# Minibinder substitutions against an FHA domain-containing protein from Bacillaceae

The starting design was a 64-residue minibinder, two helices joined by a short loop, lying across an FHA domain-containing protein from Bacillaceae. All structures and binding outcomes here were computed, and none was measured.

Target sequence: MLRACLRVEEGHGFAQGAFIPFKRNRMLIGRSSEGNHLDVHFSNPYISRKHAVIQCENGTYTITNLKSKHGVEVNGLSLEPLQQIPLGNQDFISLAKGAVKLTFINQCEDGLETTKDLICPDRQVFKICREKRLVLIQGQPLRLNGKYMELLLFLEEHCDKVVSYDEIKKRIWPERFSDNSGMLHEVGQEELSALVYRLRKKLGKFGKKIVTAPGAGYMLEK

Starting binder sequence: SDEDDRRLDFALGMMARLFVELAAIMRRIDNADSEAEFHALYREYSGVNREYRRYQREARELLR

This is the structural model for those sequences.
Amino acid sequence: MLRACLRVEEGHGFAQGAFIPFKRNRMLIGRSSEGNHLDVHFSNPYISRKHAVIQCENGTYTITNLKSKHGVEVNGLSLEPLQQIPLGNQDFISLAKGAVKLTFINQCEDGLETTKDLICPDRQVFKICREKRLVLIQGQPLRLNGKYMELLLFLEEHCDKVVSYDEIKKRIWPERFSDNSGMLHEVGQEELSALVYRLRKKLGKFGKKIVTAPGAGYMLEK
Amino acid sequence: SDEDDRRLDFALGMMARLFVELAAIMRRIDNADSEAEFHALYREYSGVNREYRRYQREARELLR
Repeated sequence: MLRACLRVEEGHGFAQGAFIPFKRNRMLIGRSSEGNHLDVHFSNPYISRKHAVIQCENGTYTITNLKSKHGVEVNGLSLEPLQQIPLGNQDFISLAKGAVKLTFINQCEDGLETTKDLICPDRQVFKICREKRLVLIQGQPLRLNGKYMELLLFLEEHCDKVVSYDEIKKRIWPERFSDNSGMLHEVGQEELSALVYRLRKKLGKFGKKIVTAPGAGYMLEK
Repeated sequence: SDEDDRRLDFALGMMARLFVELAAIMRRIDNADSEAEFHALYREYSGVNREYRRYQREARELLR
């Protein structure tokens, strides 16, 4: 039996707080119609017939936006059509701009991240001083220039939240990005990945604070 | 149609499998010990990503 479920925070046809367990490695979510093969049905007209799918592969849960008319959001991040991202315990899912609100619950992953016996020596602090455009690693200044500093400051601006690949590319390479298109060929994903890799190396052990969110973007953890 | 639904199901399943593989490669890229290792891993990532995007396009076309 799969250990994950969805808790319905808001959705017509379900009691608030109702749990929908995952019985298979796949949960197709949409609006009920002419006997379509959905695993979870909502009657709200803003929900597309095939709105989203949650799939489990090798213990990893992902959600995919199935070209829904009114969208899929996870923790405030809007998914592009066919964009797929991982789901973690307690992730908040909004379908059709809040018409349906769900929490993903996975007992295999809960309770791990913040209850720690954290010993944090003062001189091992990673600090970003935006005003001076300066990074301090264990009290020592680290010189970051050009795109590295811009990237770090942009991620810090959204600390603890995923910034999409496209938003990062637009911010860091504005001179290459077309104003009215999402054209990614001018800034390849490899170029962004290399910039992040090199920034992580420059930050030493604190490079781990830059977290990769597969399929979605990057995040700086506080 | 039933056939379109079966093709969509297959494409979505392939996307799930390839996504897990891509995520594992990305984790290795994040932990690469050298530029050479980074580039080798990124070539591996690119190959798998090409397959992923093929199924993603198929799913997009099957969703009307």

The first helix ran along the target's strands, with L12 against target V53 and L66, and F19 among target T62, Q84, I85, P86 and P214. Binder D5, D9, D30 and E35 formed salt bridges with target K50, R26, R200 and R198, respectively. On the second helix, F38 and Y42 rested on the target helix spanning E190 to Y197, Y52 hydrogen-bonded to target Q84, and L63 lay against target K50, L66 and L82.

Each variant was compared with its parent, the best design up to that point. Substitutions always refer to the binder.

1. L12Y with A23L was predicted to diminish binding. In the parent, L12 touched target V53 and L66, and A23 touched target P214. The variant could not be placed reliably, so its contacts were unknown. Either larger side chain may have crowded the first helix against the target.

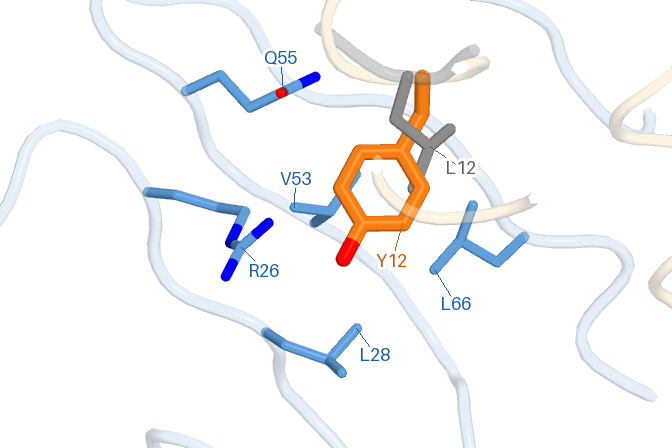
L12Y beside target R26, V53, Q55 and L66, with the old side chain gray, the new one orange and target residues blue. Here and below, any dashes link polar atoms that lie close in one sampled model; the text goes by what most predictions agree on, which may be fewer bonds.

2. L12R with V20E was expected to hurt badly. No dependable binding mode emerged. Arginine plausibly suited the nonpolar patch at target V53 and L66 poorly, while glutamate replaced a valine lying against target T60 and the acidic E57, where it could be repelled.

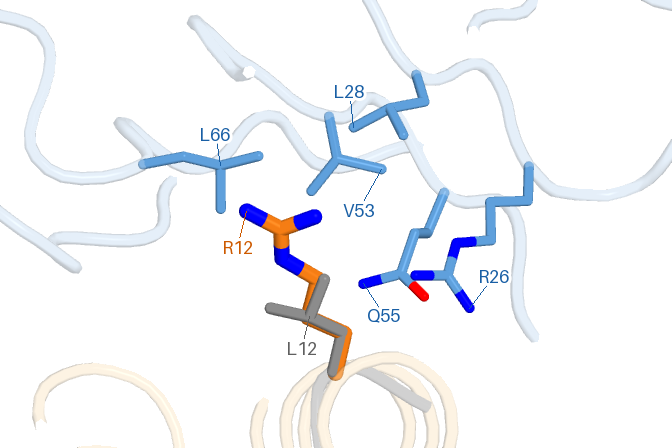
L12R, laid onto the parent's pose, with target R26, V53, Q55 and L66.

3. V20H with I29V left predicted binding essentially unchanged, and the parent was kept. H20 still touched target E57, but traded target T60 for a hydrogen bond to target N58. Binder residue 29 only grazed target Y197 in either form. Binder M26 lost target T212 and P214, so gains and losses may have cancelled.

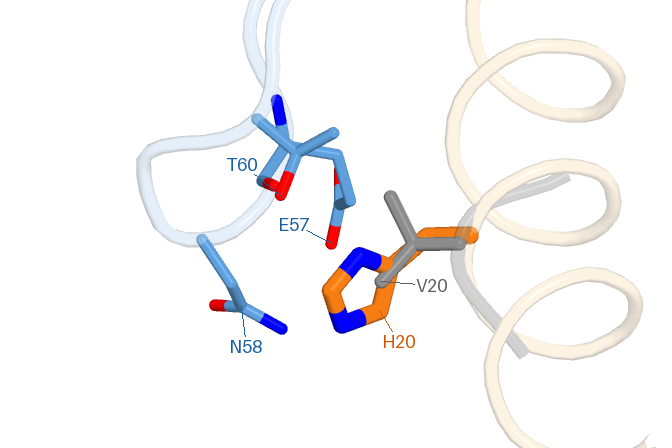
V20H with target E57, N58 and T60.

4. A16T with Y52R was expected to hurt. T16 added a hydrogen bond to target Q55, which alanine had simply rested against. R52, however, hardly reached target Q84, giving up the tyrosine's packing and hydrogen bond. That loss may have outweighed the gain on the first helix.

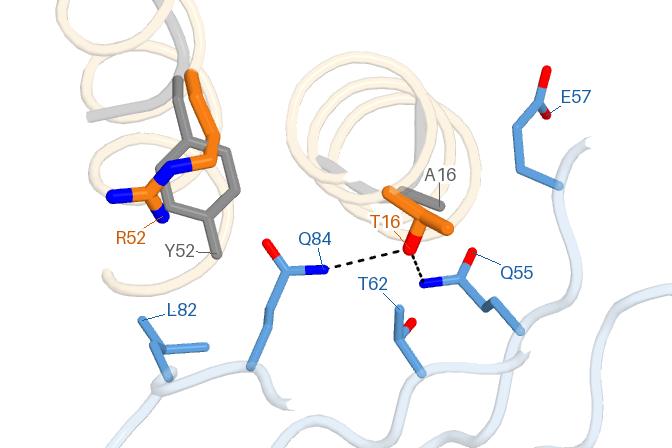
A16T and Y52R with target Q55, E57, T62, L82 and Q84.

5. D33M with Y52T was predicted to diminish binding. Binder loop residue 33 was marginal to the interface before and after. T52 made no lasting contact, probably being too short to reach target Q84. The backbone of binder M15 and A16 bonded to that glutamine instead, apparently without compensating.

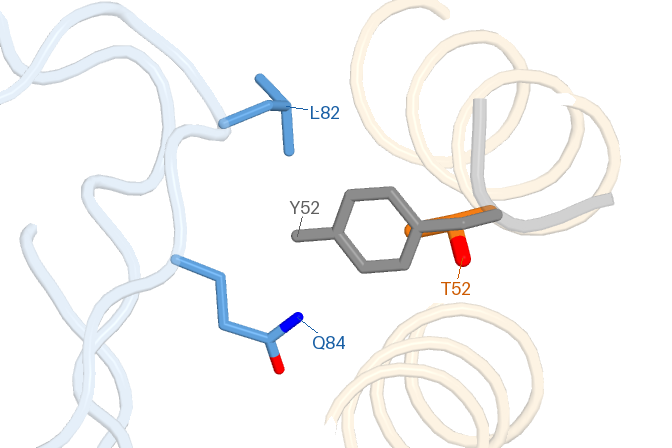
Y52T with target L82 and Q84.

6. For F19V with V20L, predicted binding was sharply diminished. The position of the bound variant was uncertain. Valine probably could not fill the space F19 had occupied between target T62, I85 and P214, although the longer leucine beside target E57 and T60 could also have contributed.

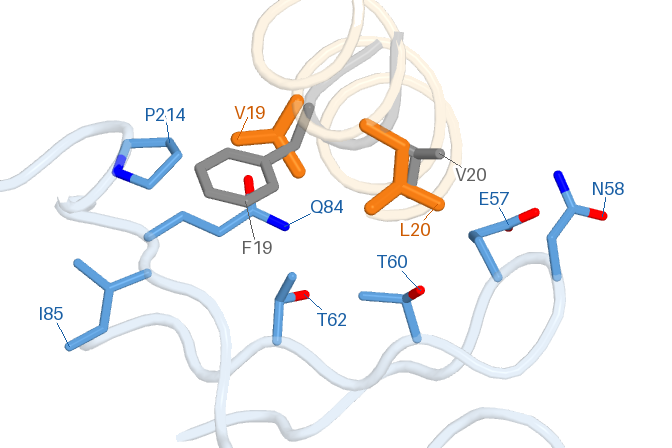
F19V and V20L with target E57, N58, T60, T62, Q84, I85 and P214.

7. E21Q with H39Y was predicted to boost binding, and this variant became the parent. H39 had only brushed target E190 and R198, whereas Y39 lay against E190 and hydrogen-bonded to R198, as its longer reach and terminal hydroxyl would allow. Binder N49 and R53 also gained a hydrogen bond and a salt bridge, respectively, to target E186. Binder residue 21 had no persistent contact in either form, making tyrosine the likelier cause, though removing a charge may have mattered.

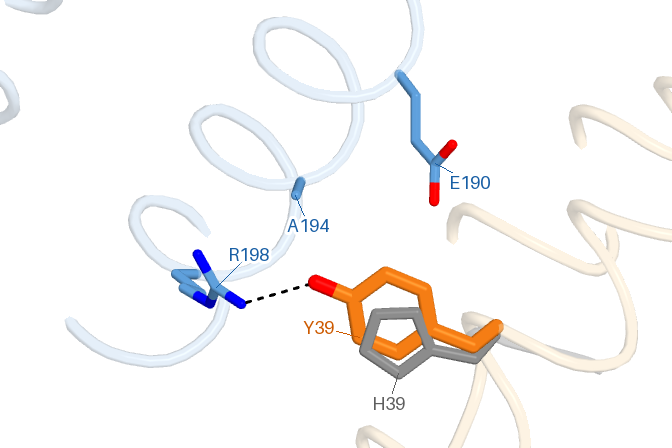
H39Y with target E190, A194 and R198.

8. L12H with Y52A was expected to hurt severely. The complex could not be modelled with confidence. Histidine put a polar ring where leucine had met target V53, and alanine had no side-chain group to hydrogen-bond with target Q84. Either could account for the decline.

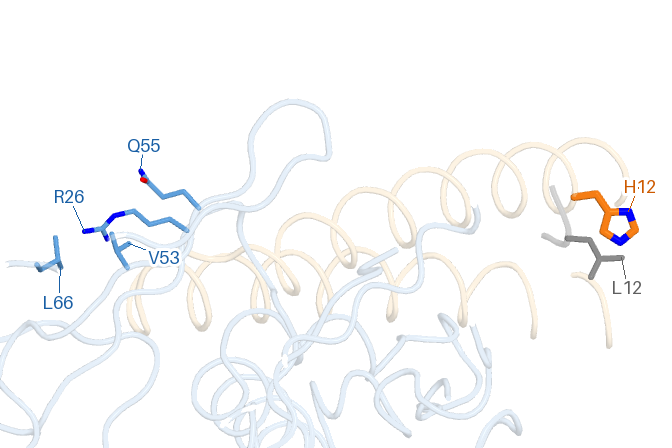
L12H with target R26, V53, Q55 and L66.

9. A23I with R60A was expected to help, and both substitutions were carried forward. I23 kept alanine's contact with target P214 and extended to target P86, a plausible gain in nonpolar packing between the prolines. Binder A60 no longer leaned on target K67, but retained its backbone hydrogen bond to it and its contact with target L82. Removing a positive charge beside that lysine may also have been useful.

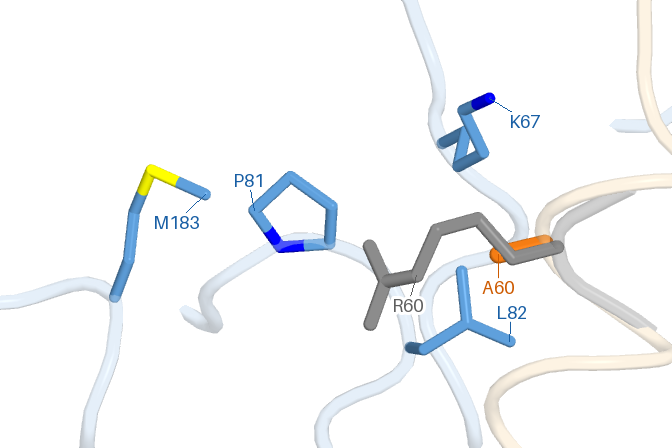
R60A with target K67, P81, L82 and M183.

10. I23K with R53P was predicted to diminish binding greatly. K23 only skimmed target P86 and P214, where isoleucine had fitted closely. Binder P53 lost the arginine's salt bridge to target E186, and proline may also have distorted the second helix. Nearby, binder M26 lost its hold on target P214.

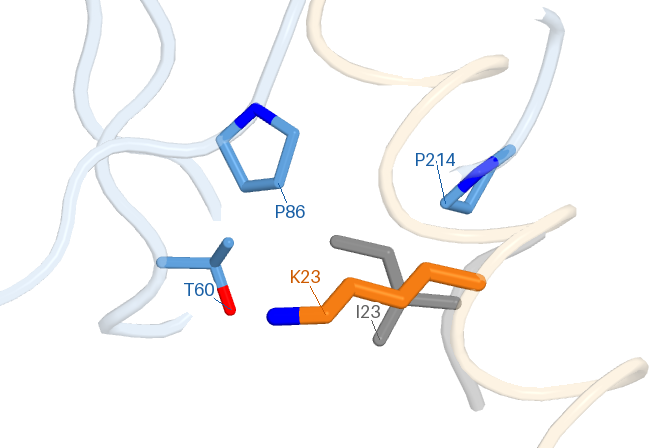
I23K with target T60, P86 and P214.

11. D30E with L63R was expected to hurt considerably. E30 preserved the salt bridge to target R200 and the hydrogen bond to target T212. R63 bonded to the backbone of target K50 and L66, but gave up leucine's packing on target L66 and L82. Replacing that nonpolar contact with a positive charge beside target K50 and K67 seemed the likelier problem.

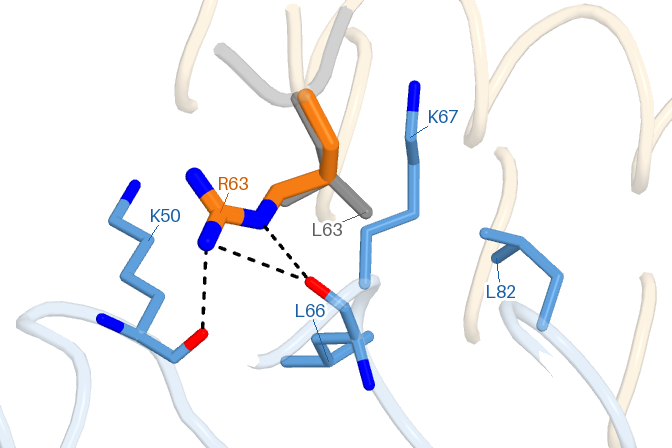
L63R with target K50, L66, K67 and L82.

12. M26Q with Y52N was predicted to boost binding and gave the new parent. Binder Q26 sat against target T212, whereas methionine had touched target P214. N52 lost the ring's packing but kept the hydrogen bond to target Q84, which the arginine and threonine variants had lacked, suggesting that this bond mattered more than bulk. Binder M15 also moved from target L82 to Q84. The contacts did not reveal which substitution produced the gain.

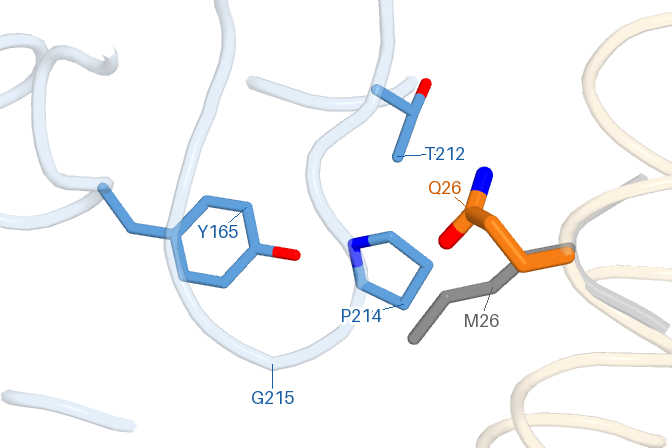
M26Q with target Y165, T212, P214 and G215.

13. F19L with F38H was expected to hurt. L19 still met target T62, Q84 and I85 but fell short of target P86, P214 and G215. H38 kept phenylalanine's contacts with target S193, A194 and Y197 and added hydrogen bonding to S193. The less complete filling around binder position 19 was the more evident cost, though a polar ring at 38 may have had its own.

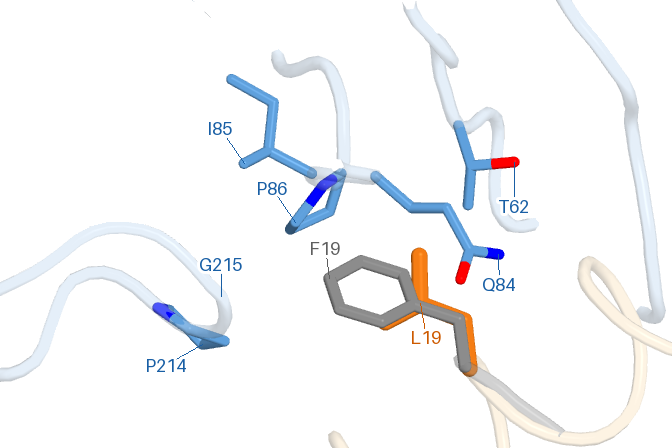
F19L with target T62, Q84, I85, P86, P214 and G215.

14. A large loss of binding was predicted for F19D with E35Y. The binder shifted on the target. D19 retained only target Q84 from phenylalanine's site and formed a salt bridge with target R123, while Y35 lost the salt bridge to target R198. Binder I23, Q26 and D30 also lost contacts, consistent with the removal of a central anchor.

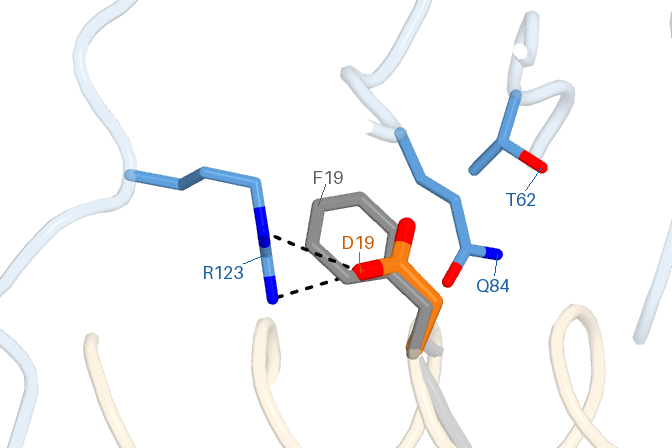
F19D with target T62, Q84 and R123, the old binder laid onto the new pose.

15. L12D with Y42N was predicted to diminish binding steeply. No trustworthy bound arrangement was obtained. Aspartate placed a charge where leucine had met target V53, and asparagine was probably too short to reproduce tyrosine's packing on target E190 and S193 and its bond to the E190 backbone.

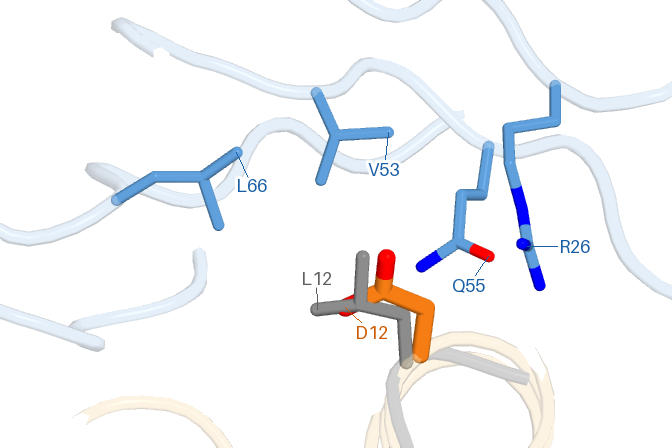
L12D, laid onto the parent's pose, with target R26, V53, Q55 and L66.

The best design was variant 12, carrying E21Q, A23I, M26Q, H39Y, Y52N and R60A. Its interface was modelled with confidence, and it was predicted to bind far better than the starting design.

Final binder sequence: SDEDDRRLDFALGMMARLFVQLIAIQRRIDNADSEAEFYALYREYSGVNRENRRYQREAAELLR

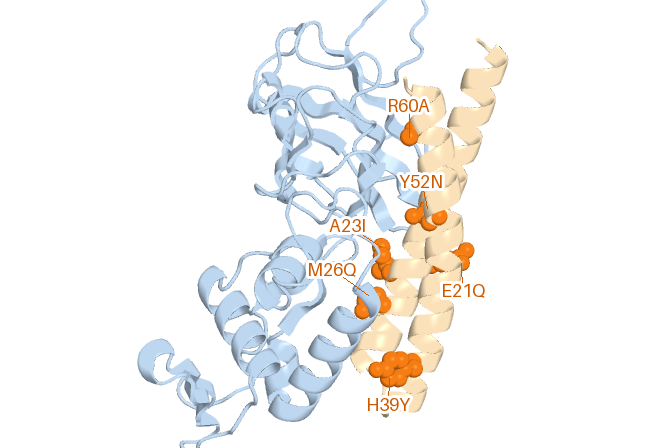
The final complex, with the target pale blue, the binder pale orange and side chains differing from the start as orange spheres.

Because substitutions always came in pairs, preferences at single positions remained inferences. The predictions favored nonpolar anchors on the binder: leucine at 12 against target V53, phenylalanine at 19 reaching from target T62 to P214, isoleucine at 23 between target P86 and P214, and leucine at 63 against target L66. Along the target's E190 to R198 helix, they favored aromatic side chains at binder positions 38, 39 and 42.

Among polar contacts, the favored designs had a side chain at binder position 52 able to hydrogen-bond with target Q84. They also kept acidic residues at 5, 9, 30 and 35 facing target lysine and arginines, and arginine at 53 facing target E186. The predictions disfavored shrinking F19, replacing L12 with polar or bulkier residues, charging any nonpolar anchor, and placing proline within the second helix. New hydrogen bonds did not rescue variants that gave up packing at those anchors.